# Designing a helical minibinder against a response regulator domain

The binder covers a surface made mostly of helices and loops on a response regulatory domain-containing protein from Streptosporangiaceae. This surface mixes exposed hydrophobic side chains with acidic and basic ones.

Target sequence: MALRCLIVDDNDHFLEVARGLLEREGIAVVGVASTKADALRLAEECRPDVTLIDIGLGEECGFDLARRLARVGYTERSSVILISAYAERDFADMIAASPAVAFLPKPDISGKAIREILGVAGTESVSVGEISPDPGRVVSEDGPRSPL

The starting design, a minibinder of 90 residues: MNESNVVLTKEVKKIIKKIVKKIHKKFLKKHKHHGFSKKKKEEIYEEMLDFLKHVAKKWLEHHPDMPDEELEEVLIVFMEDFRKELDKKV

Predicted complex (target, then binder):
Amino acid sequence: MALRCLIVDDNDHFLEVARGLLEREGIAVVGVASTKADALRLAEECRPDVTLIDIGLGEECGFDLARRLARVGYTERSSVILISAYAERDFADMIAASPAVAFLPKPDISGKAIREILGVAGTESVSVGEISPDPGRVVSEDGPRSPL
Amino acid sequence: MNESNVVLTKEVKKIIKKIVKKIHKKFLKKHKHHGFSKKKKEEIYEEMLDFLKHVAKKWLEHHPDMPDEELEEVLIVFMEDFRKELDKKV
């Protein structure tokens, strides 16, 4: 079954682009949200496998949303990946303190990247160990455990 | 490690410069009362240009067959998202 993804970002055009991209790559985008309130509602209603949360979520902080999801027990069944247009260097401490399993720069969003972060075998052809090394190691090595 | 080996075509470079020029002008107009120096205006332009070149290279590394028109749409989305973050710093 396809990975089920919720995308949270206050940029509607980005939501449209990301949905199209991920669905083309075999990830089911089961919801998009532009506010914390909608994200919390959709997380409960859709029960996604992964939630992508923009750190710069308008007036609201994406870190706060991630913490709210963790407080209600959501992150024990589903994974949170923080995303940002900017380099993660200014957020390194906050990312490390967050319940997110990884950080992913928006340019690097892809079905392959998400599957690698989650440690999930792909639907068709999986390229094992094909991650770009980066200097910060913002991607968690432990990742979510395999669902299988 | 740092950058992709993707070489941007002449057409993509043209698209990038068009987007950056438009968004840079819009940004400076919105913040006209901030009184940016000529040096600071140029620094902002170069920052936008470097960012968008980076996005294009990374995106094409992951999506090598993307048509130029679709890539342009993606680049516009990323540049506006970047601009919104710059707004917060002003």

On the target, one helical stretch presents H13, F14, V17, L21, R24 and E25, and another presents K106, P107 and D108. D9 lies on a strand, while D10, N11, A85 and Y86 lie in loops. The binder faces this surface with its second and third helices.

All structures here are predicted, and every statement about binding rests on a computed assessment of their interfaces, not on measurement. Each round mutates the working design, meaning the best design so far, and is compared with it.

## Round 1: E61->Q and V74->L

With E61->Q in binder helix 2 and V74->L in helix 3, the design is predicted to bind more weakly. Beforehand, E61 has no stable contact and V74 only grazes target V17. The variant cannot be placed reliably on the target, so its contacts are unknown. The larger leucine may crowd the target helix, but the two mutations cannot be judged separately. The starting design remains the working design.

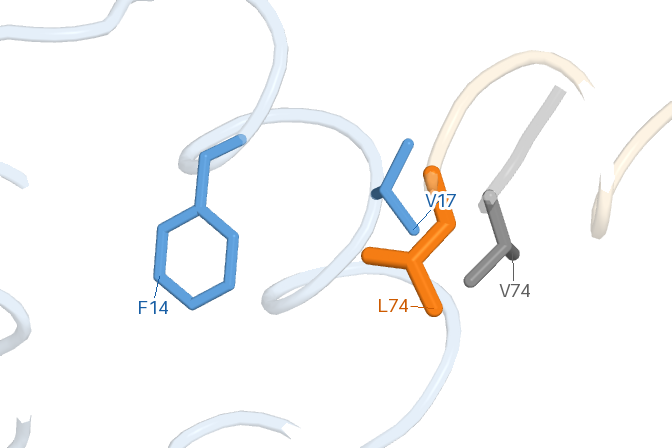
V74->L beside target F14 and V17, with the old side chain in gray, the new one in orange and target residues in blue. Only one of the repeated predictions is pictured each time, with dashes for its possible hydrogen bonds; a bond that most other predictions lack is treated as absent in the text.

## Round 2: F51->Y

The mutation F51->Y in helix 2 greatly increases predicted affinity. Phenylalanine only brushes target A85, whereas tyrosine rests against target P107. Farther along the helix, binder K58 gains contact with P107, and binder H62 with target S110.

Aromatic rings stack well on proline, and the hydroxyl makes the ring's tip more compatible with water. This may let helix 2 settle better along the target. Y51 is carried forward.

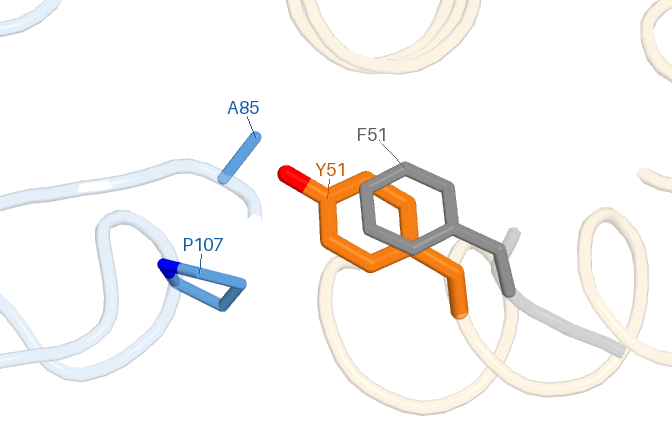
F51->Y with target A85 and P107.

## Round 3: F78->K and E85->L

Combining F78->K and E85->L in helix 3 sharply reduces predicted binding. In the working design, F78 lies against target F14 and K106, while E85 touches target Y86 and sits near the like-charged target D54. No dependable bound arrangement emerges for the variant. Lysine would put a positive charge in a hydrophobic contact beside another lysine, a plausible cause, although L85 may contribute. Neither mutation is kept.

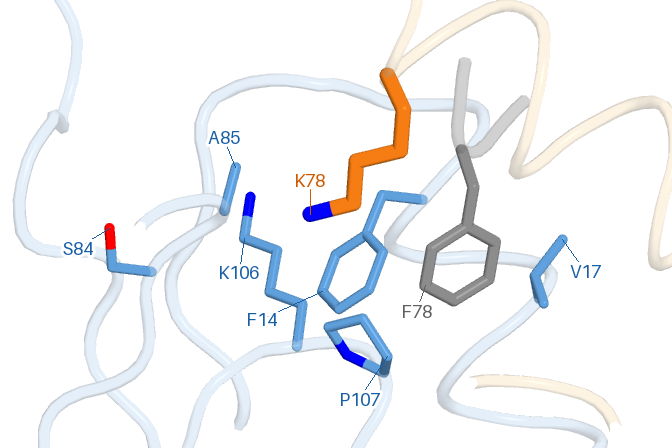
F78->K among target F14, V17, A85, K106 and P107.

## Round 4: K58->M and E85->S

The variant carrying K58->M in helix 2 and E85->S in helix 3 is predicted to bind more tightly. Methionine keeps lysine's contact with target P107, offering an uncharged chain to that nonpolar ring. Serine still touches target Y86, adds a backbone hydrogen bond to it, and removes a negative charge near target D54. Binder K88 also gains a salt bridge to target D10.

Better packing and less repulsion could both help, so neither mutation can take the credit alone. Both enter the working design.

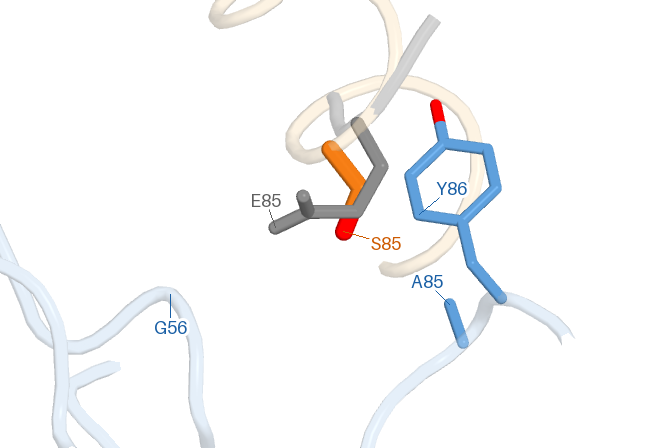
E85->S with target G56, A85 and Y86.

## Round 5: F78->W and D81->E

After F78->W and D81->E in helix 3, predicted affinity decreases steeply. Before the change, F78 contacts target F14 and K106. Binder D81, though close to the acidic target D9, forms a salt bridge with K106 and a hydrogen bond with target N11.

The variant's position on the target is uncertain. Both mutations preserve chemical class while adding size, which suggests that this region has little spare room, at one position or both. The pair is dropped.

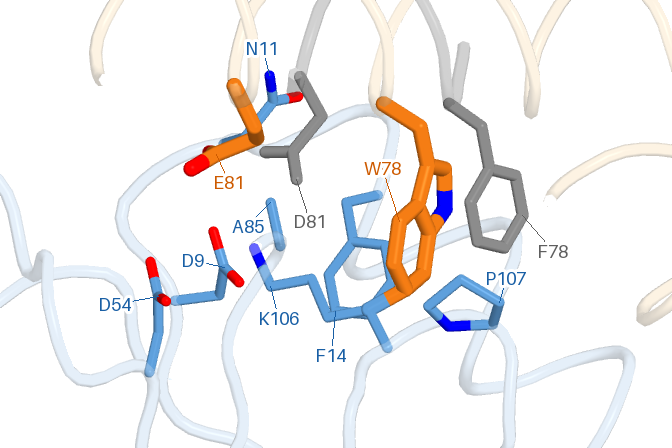
F78->W and D81->E with target D9, N11, F14, D54 and K106.

## Round 6: K84->Q

K84->Q in helix 3 leaves predicted binding essentially unchanged. Lysine and glutamine each make only glancing contact with target N11, so the positive charge appears to contribute little here. The working design retains K84.

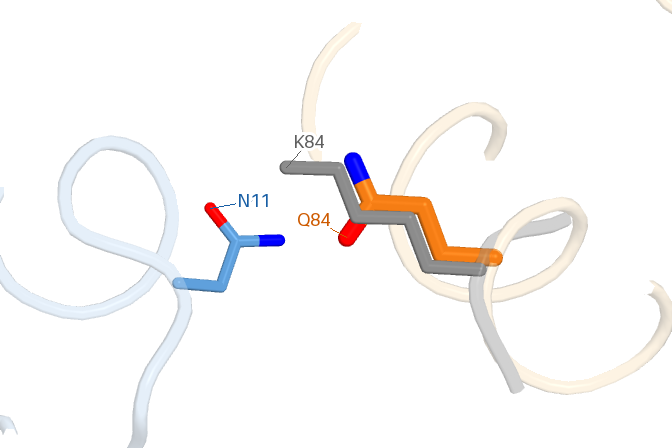
K84->Q near target N11.

## Round 7: F82->V and S85->V

With F82->V and S85->V in helix 3, the binder is predicted to bind far more weakly. Position 82 trades its contact with target Y86 for one with target A85. V85 still touches Y86 but lacks the backbone hydrogen bond. Binder K88 loses both its salt bridge to target D10 and its hydrogen bond to the backbone of target G56, although binder F78 gains contact with target P107.

Valine is short and branched, cannot reach as far as a phenyl ring, and is only a modest helix former. Two together may reseat this end of the helix. Neither is kept.

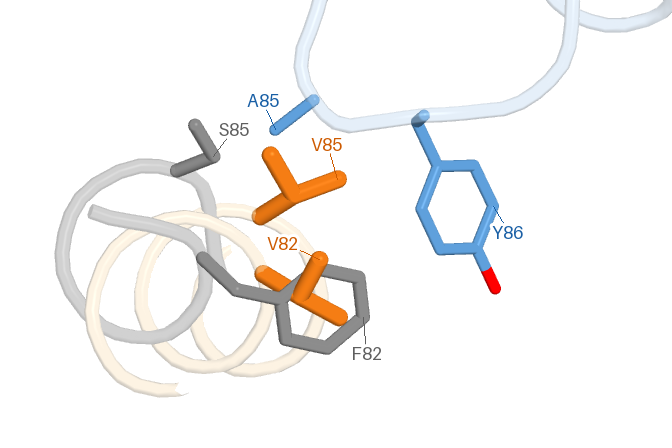
S85->V and F82->V with target A85 and Y86.

## Round 8: E47->K

The charge reversal E47->K in helix 2 makes no appreciable difference to predicted affinity. Neither side chain holds a lasting contact with the target, which probably explains the tolerance. Binder M1 picks up a contact with target D108, without evident benefit. E47 stays.

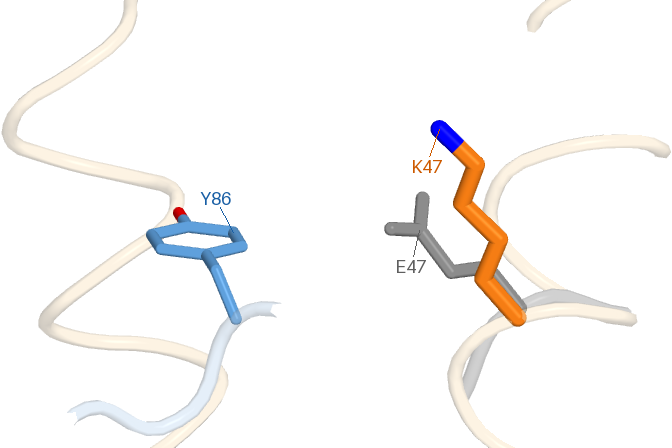
E47->K shown with target Y86.

## Round 9: W59->I and K84->L

Pairing W59->I in helix 2 with K84->L in helix 3 greatly improves predicted binding. Tryptophan lies against target V17 and L21, yet isoleucine makes no persistent target contact. L84, like the lysine before it, only skims target N11.

These direct contacts do not explain the gain, but neighbours offer a clue: binder F78 now reaches target L21, binder D81 meets target F14, and binder H62 meets target E25. Removing the bulky tryptophan may let them approach more closely, and leucine may support helix 3. The effects are not separated, and both mutations are carried forward.

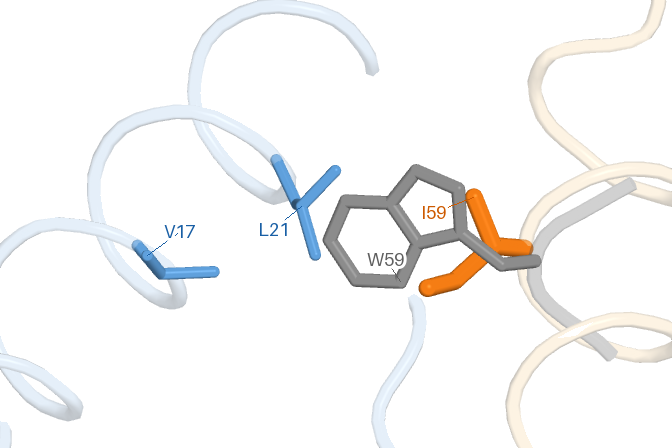
W59->I with target V17 and L21.

## Round 10: V55->A and E70->D

With V55->A in helix 2 and E70->D in helix 3, predicted affinity stays about level. Alanine still contacts target P107, but the shorter aspartate loses glutamate's salt bridge to target R24. Binder M1 gains contacts with target P105 and P107. The salt bridge seems dispensable, unless other changes compensate for it. The working design stays as it is.

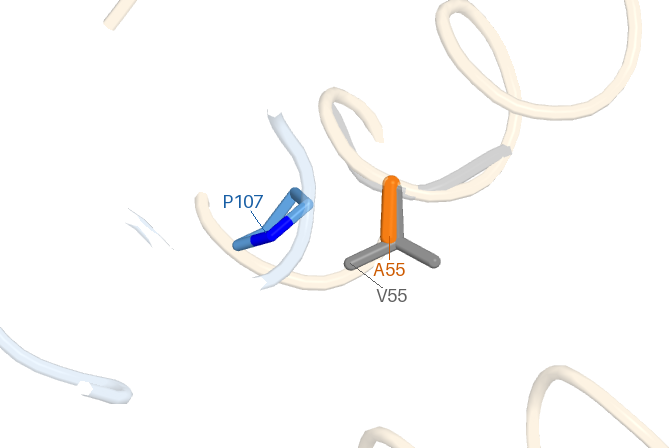
V55->A beside target P107, with the old binder superimposed on the new pose.

## Round 11: M66->A and F78->V

M66->A, in the loop before helix 3, and F78->V together reduce predicted binding severely. M66 has only marginal contact with target L21 and R24, whereas F78 by now spans target F14, L21 and K106. The variant yields no trustworthy model of the complex. Valine is probably too small to fill the ring's place, though an effect of A66 on the loop cannot be excluded. Both are discarded.

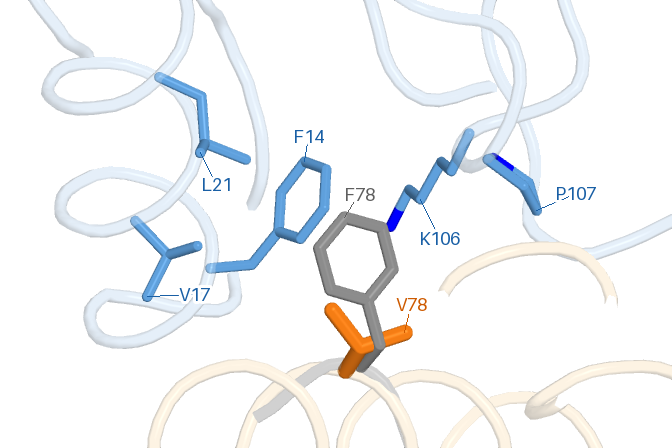
F78->V among target F14, V17, L21, K106 and P107, with the variant superimposed on the earlier design's pose.

## Round 12: N2->M and V77->S

The design with N2->M near the amino terminus and V77->S in helix 3 is predicted to bind about as tightly as before. Valine touches target H13, F14 and V17, while serine retains only V17. Methionine keeps asparagine's contact with target D108 and adds a backbone hydrogen bond to it. Binder M1 also gains target P105 and P107, and binder I59 reaches target L21. Gains and losses may cancel, or each may be small. Neither mutation is adopted.

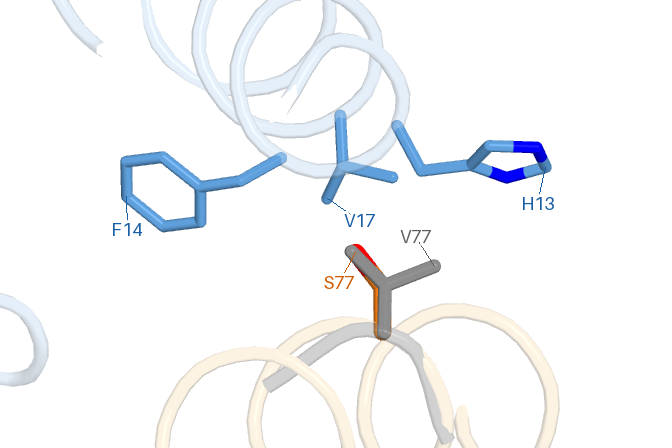
V77->S with target H13, F14 and V17.

## Round 13: S85->T

Following S85->T in helix 3, predicted binding is effectively unchanged. Threonine rests on target A85, giving up serine's packing and backbone hydrogen bond with target Y86. That bond therefore appears optional. Since threonine is branched like valine, branching at position 85 is also unlikely to explain round 7 by itself. S85 is retained.

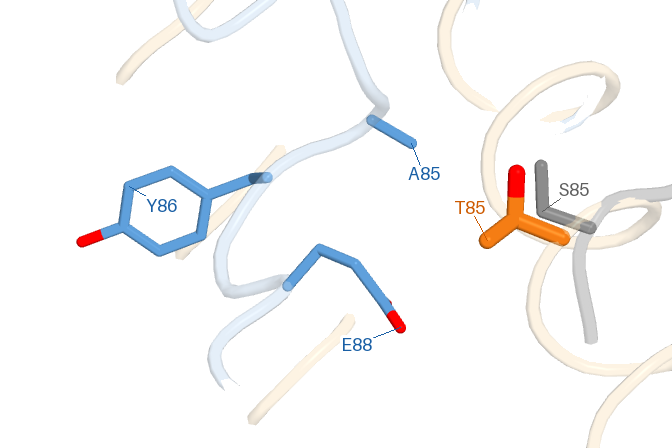
S85->T with target A85, Y86 and E88.

## Round 14: H63->K and E70->D

When H63->K, in the loop after helix 2, accompanies E70->D, predicted affinity decreases greatly. Histidine lies against target L21, R24 and E25 and hydrogen-bonds to E25, whereas lysine scarcely reaches R24. D70 again lacks the salt bridge to R24, and binder F82 loses contact with target Y86.

Because E70->D is tolerated in round 10, suspicion falls on H63->K, although it is not tested alone. A compact ring that both packs and hydrogen-bonds may suit this mixed patch better than a flexible, positive chain near R24. The pair is not kept.

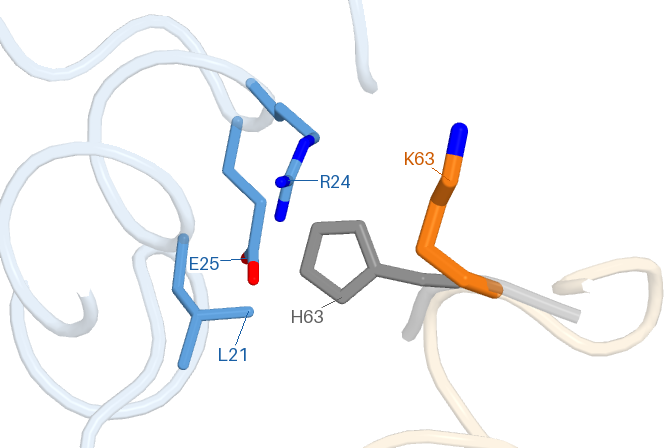
H63->K with target L21, R24 and E25.

## Round 15: H62->R

H62->R in helix 2 gives much the same predicted affinity. Arginine preserves histidine's contacts with target E25 and S110, adding a salt bridge to E25 and a hydrogen bond to the backbone of target I109. Meanwhile, binder Y51, H63 and F82 lose their respective contacts with target A85, L21 and Y86. The new polar bonds may be offset by poorer packing elsewhere. H62 stays.

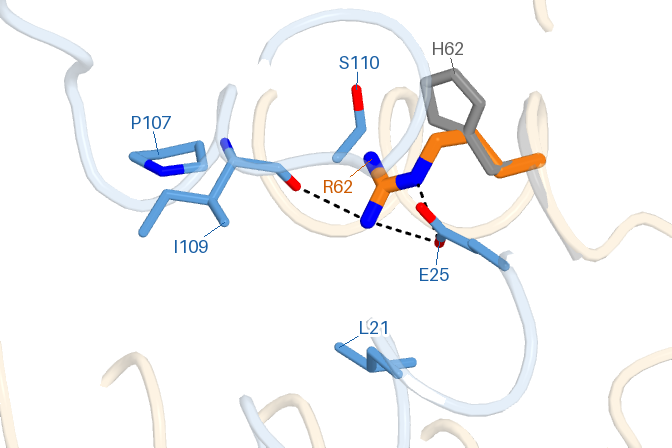
H62->R with target L21, E25, I109 and S110, the old binder overlaid on the new pose.

## Round 16: F82->Y and K89->R

With F82->Y and K89->R in helix 3, predicted binding is about unchanged. Tyrosine maintains phenylalanine's contact with target Y86. Arginine gives up lysine's contact with Y86 and only grazes target D90. This suggests that either aromatic ring serves at position 82 and that position 89 is less demanding. Neither mutation is carried forward.

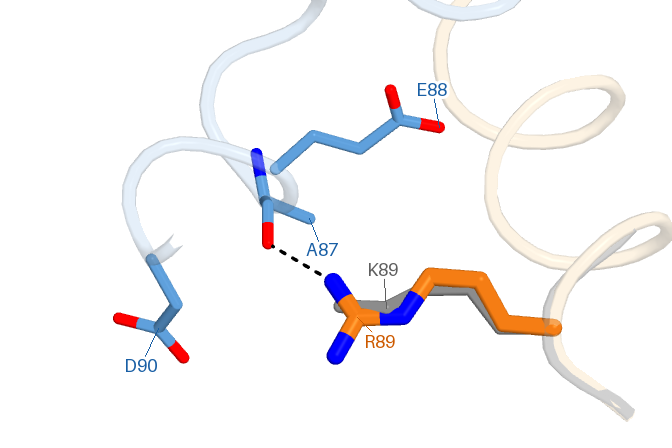
K89->R near target A87, E88 and D90, with the old binder overlaid on the new pose.

## What this target wants from a binder

The best design overall is the working design from round 9. It carries F51->Y, K58->M, W59->I, K84->L and E85->S, and is predicted to bind far more tightly than the start.

Final sequence: MNESNVVLTKEVKKIIKKIVKKIHKKFLKKHKHHGFSKKKKEEIYEEMLDYLKHVAKMILEHHPDMPDEELEEVLIVFMEDFRLSLDKKV

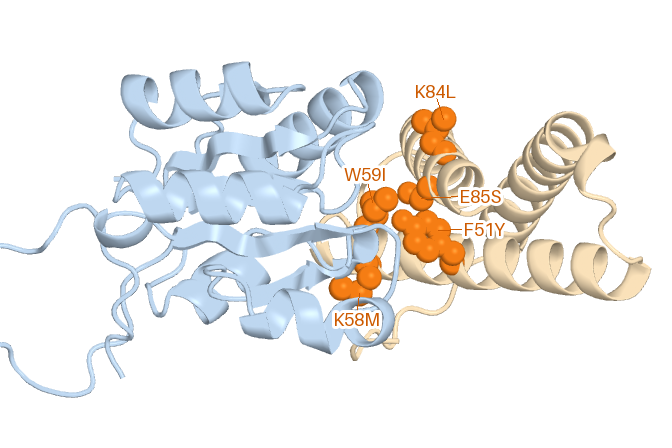
The final complex, with the target in pale blue, the binder in pale orange and side chains that differ from the start as orange spheres.

Along binder helix 2, the predictions favor tyrosine at 51 against target P107, the one gain traced to a single mutation. Nonpolar side chains at 55 and 58 cover the same proline. The favored design also has a residue smaller than tryptophan at 59, and histidine at loop position 63 against target L21, R24 and E25.

Along helix 3, they favor phenylalanine at 78 against target F14, L21 and K106, with aspartate at 81 pairing with K106. Near target Y86, they favor an aromatic ring at 82 and a small, neutral, polar residue at 85. Binder positions 47 and 84 barely engage the target and tolerate changes of charge.

The changes to avoid, on these predictions, are a charged, larger or smaller residue at 78, a longer acid at 81, valines at 82 and 85 together, lysine at 63 and, less strongly, leucine at 74. Each warning comes from paired mutations, so the blame on any one residue remains an inference, best supported at position 78.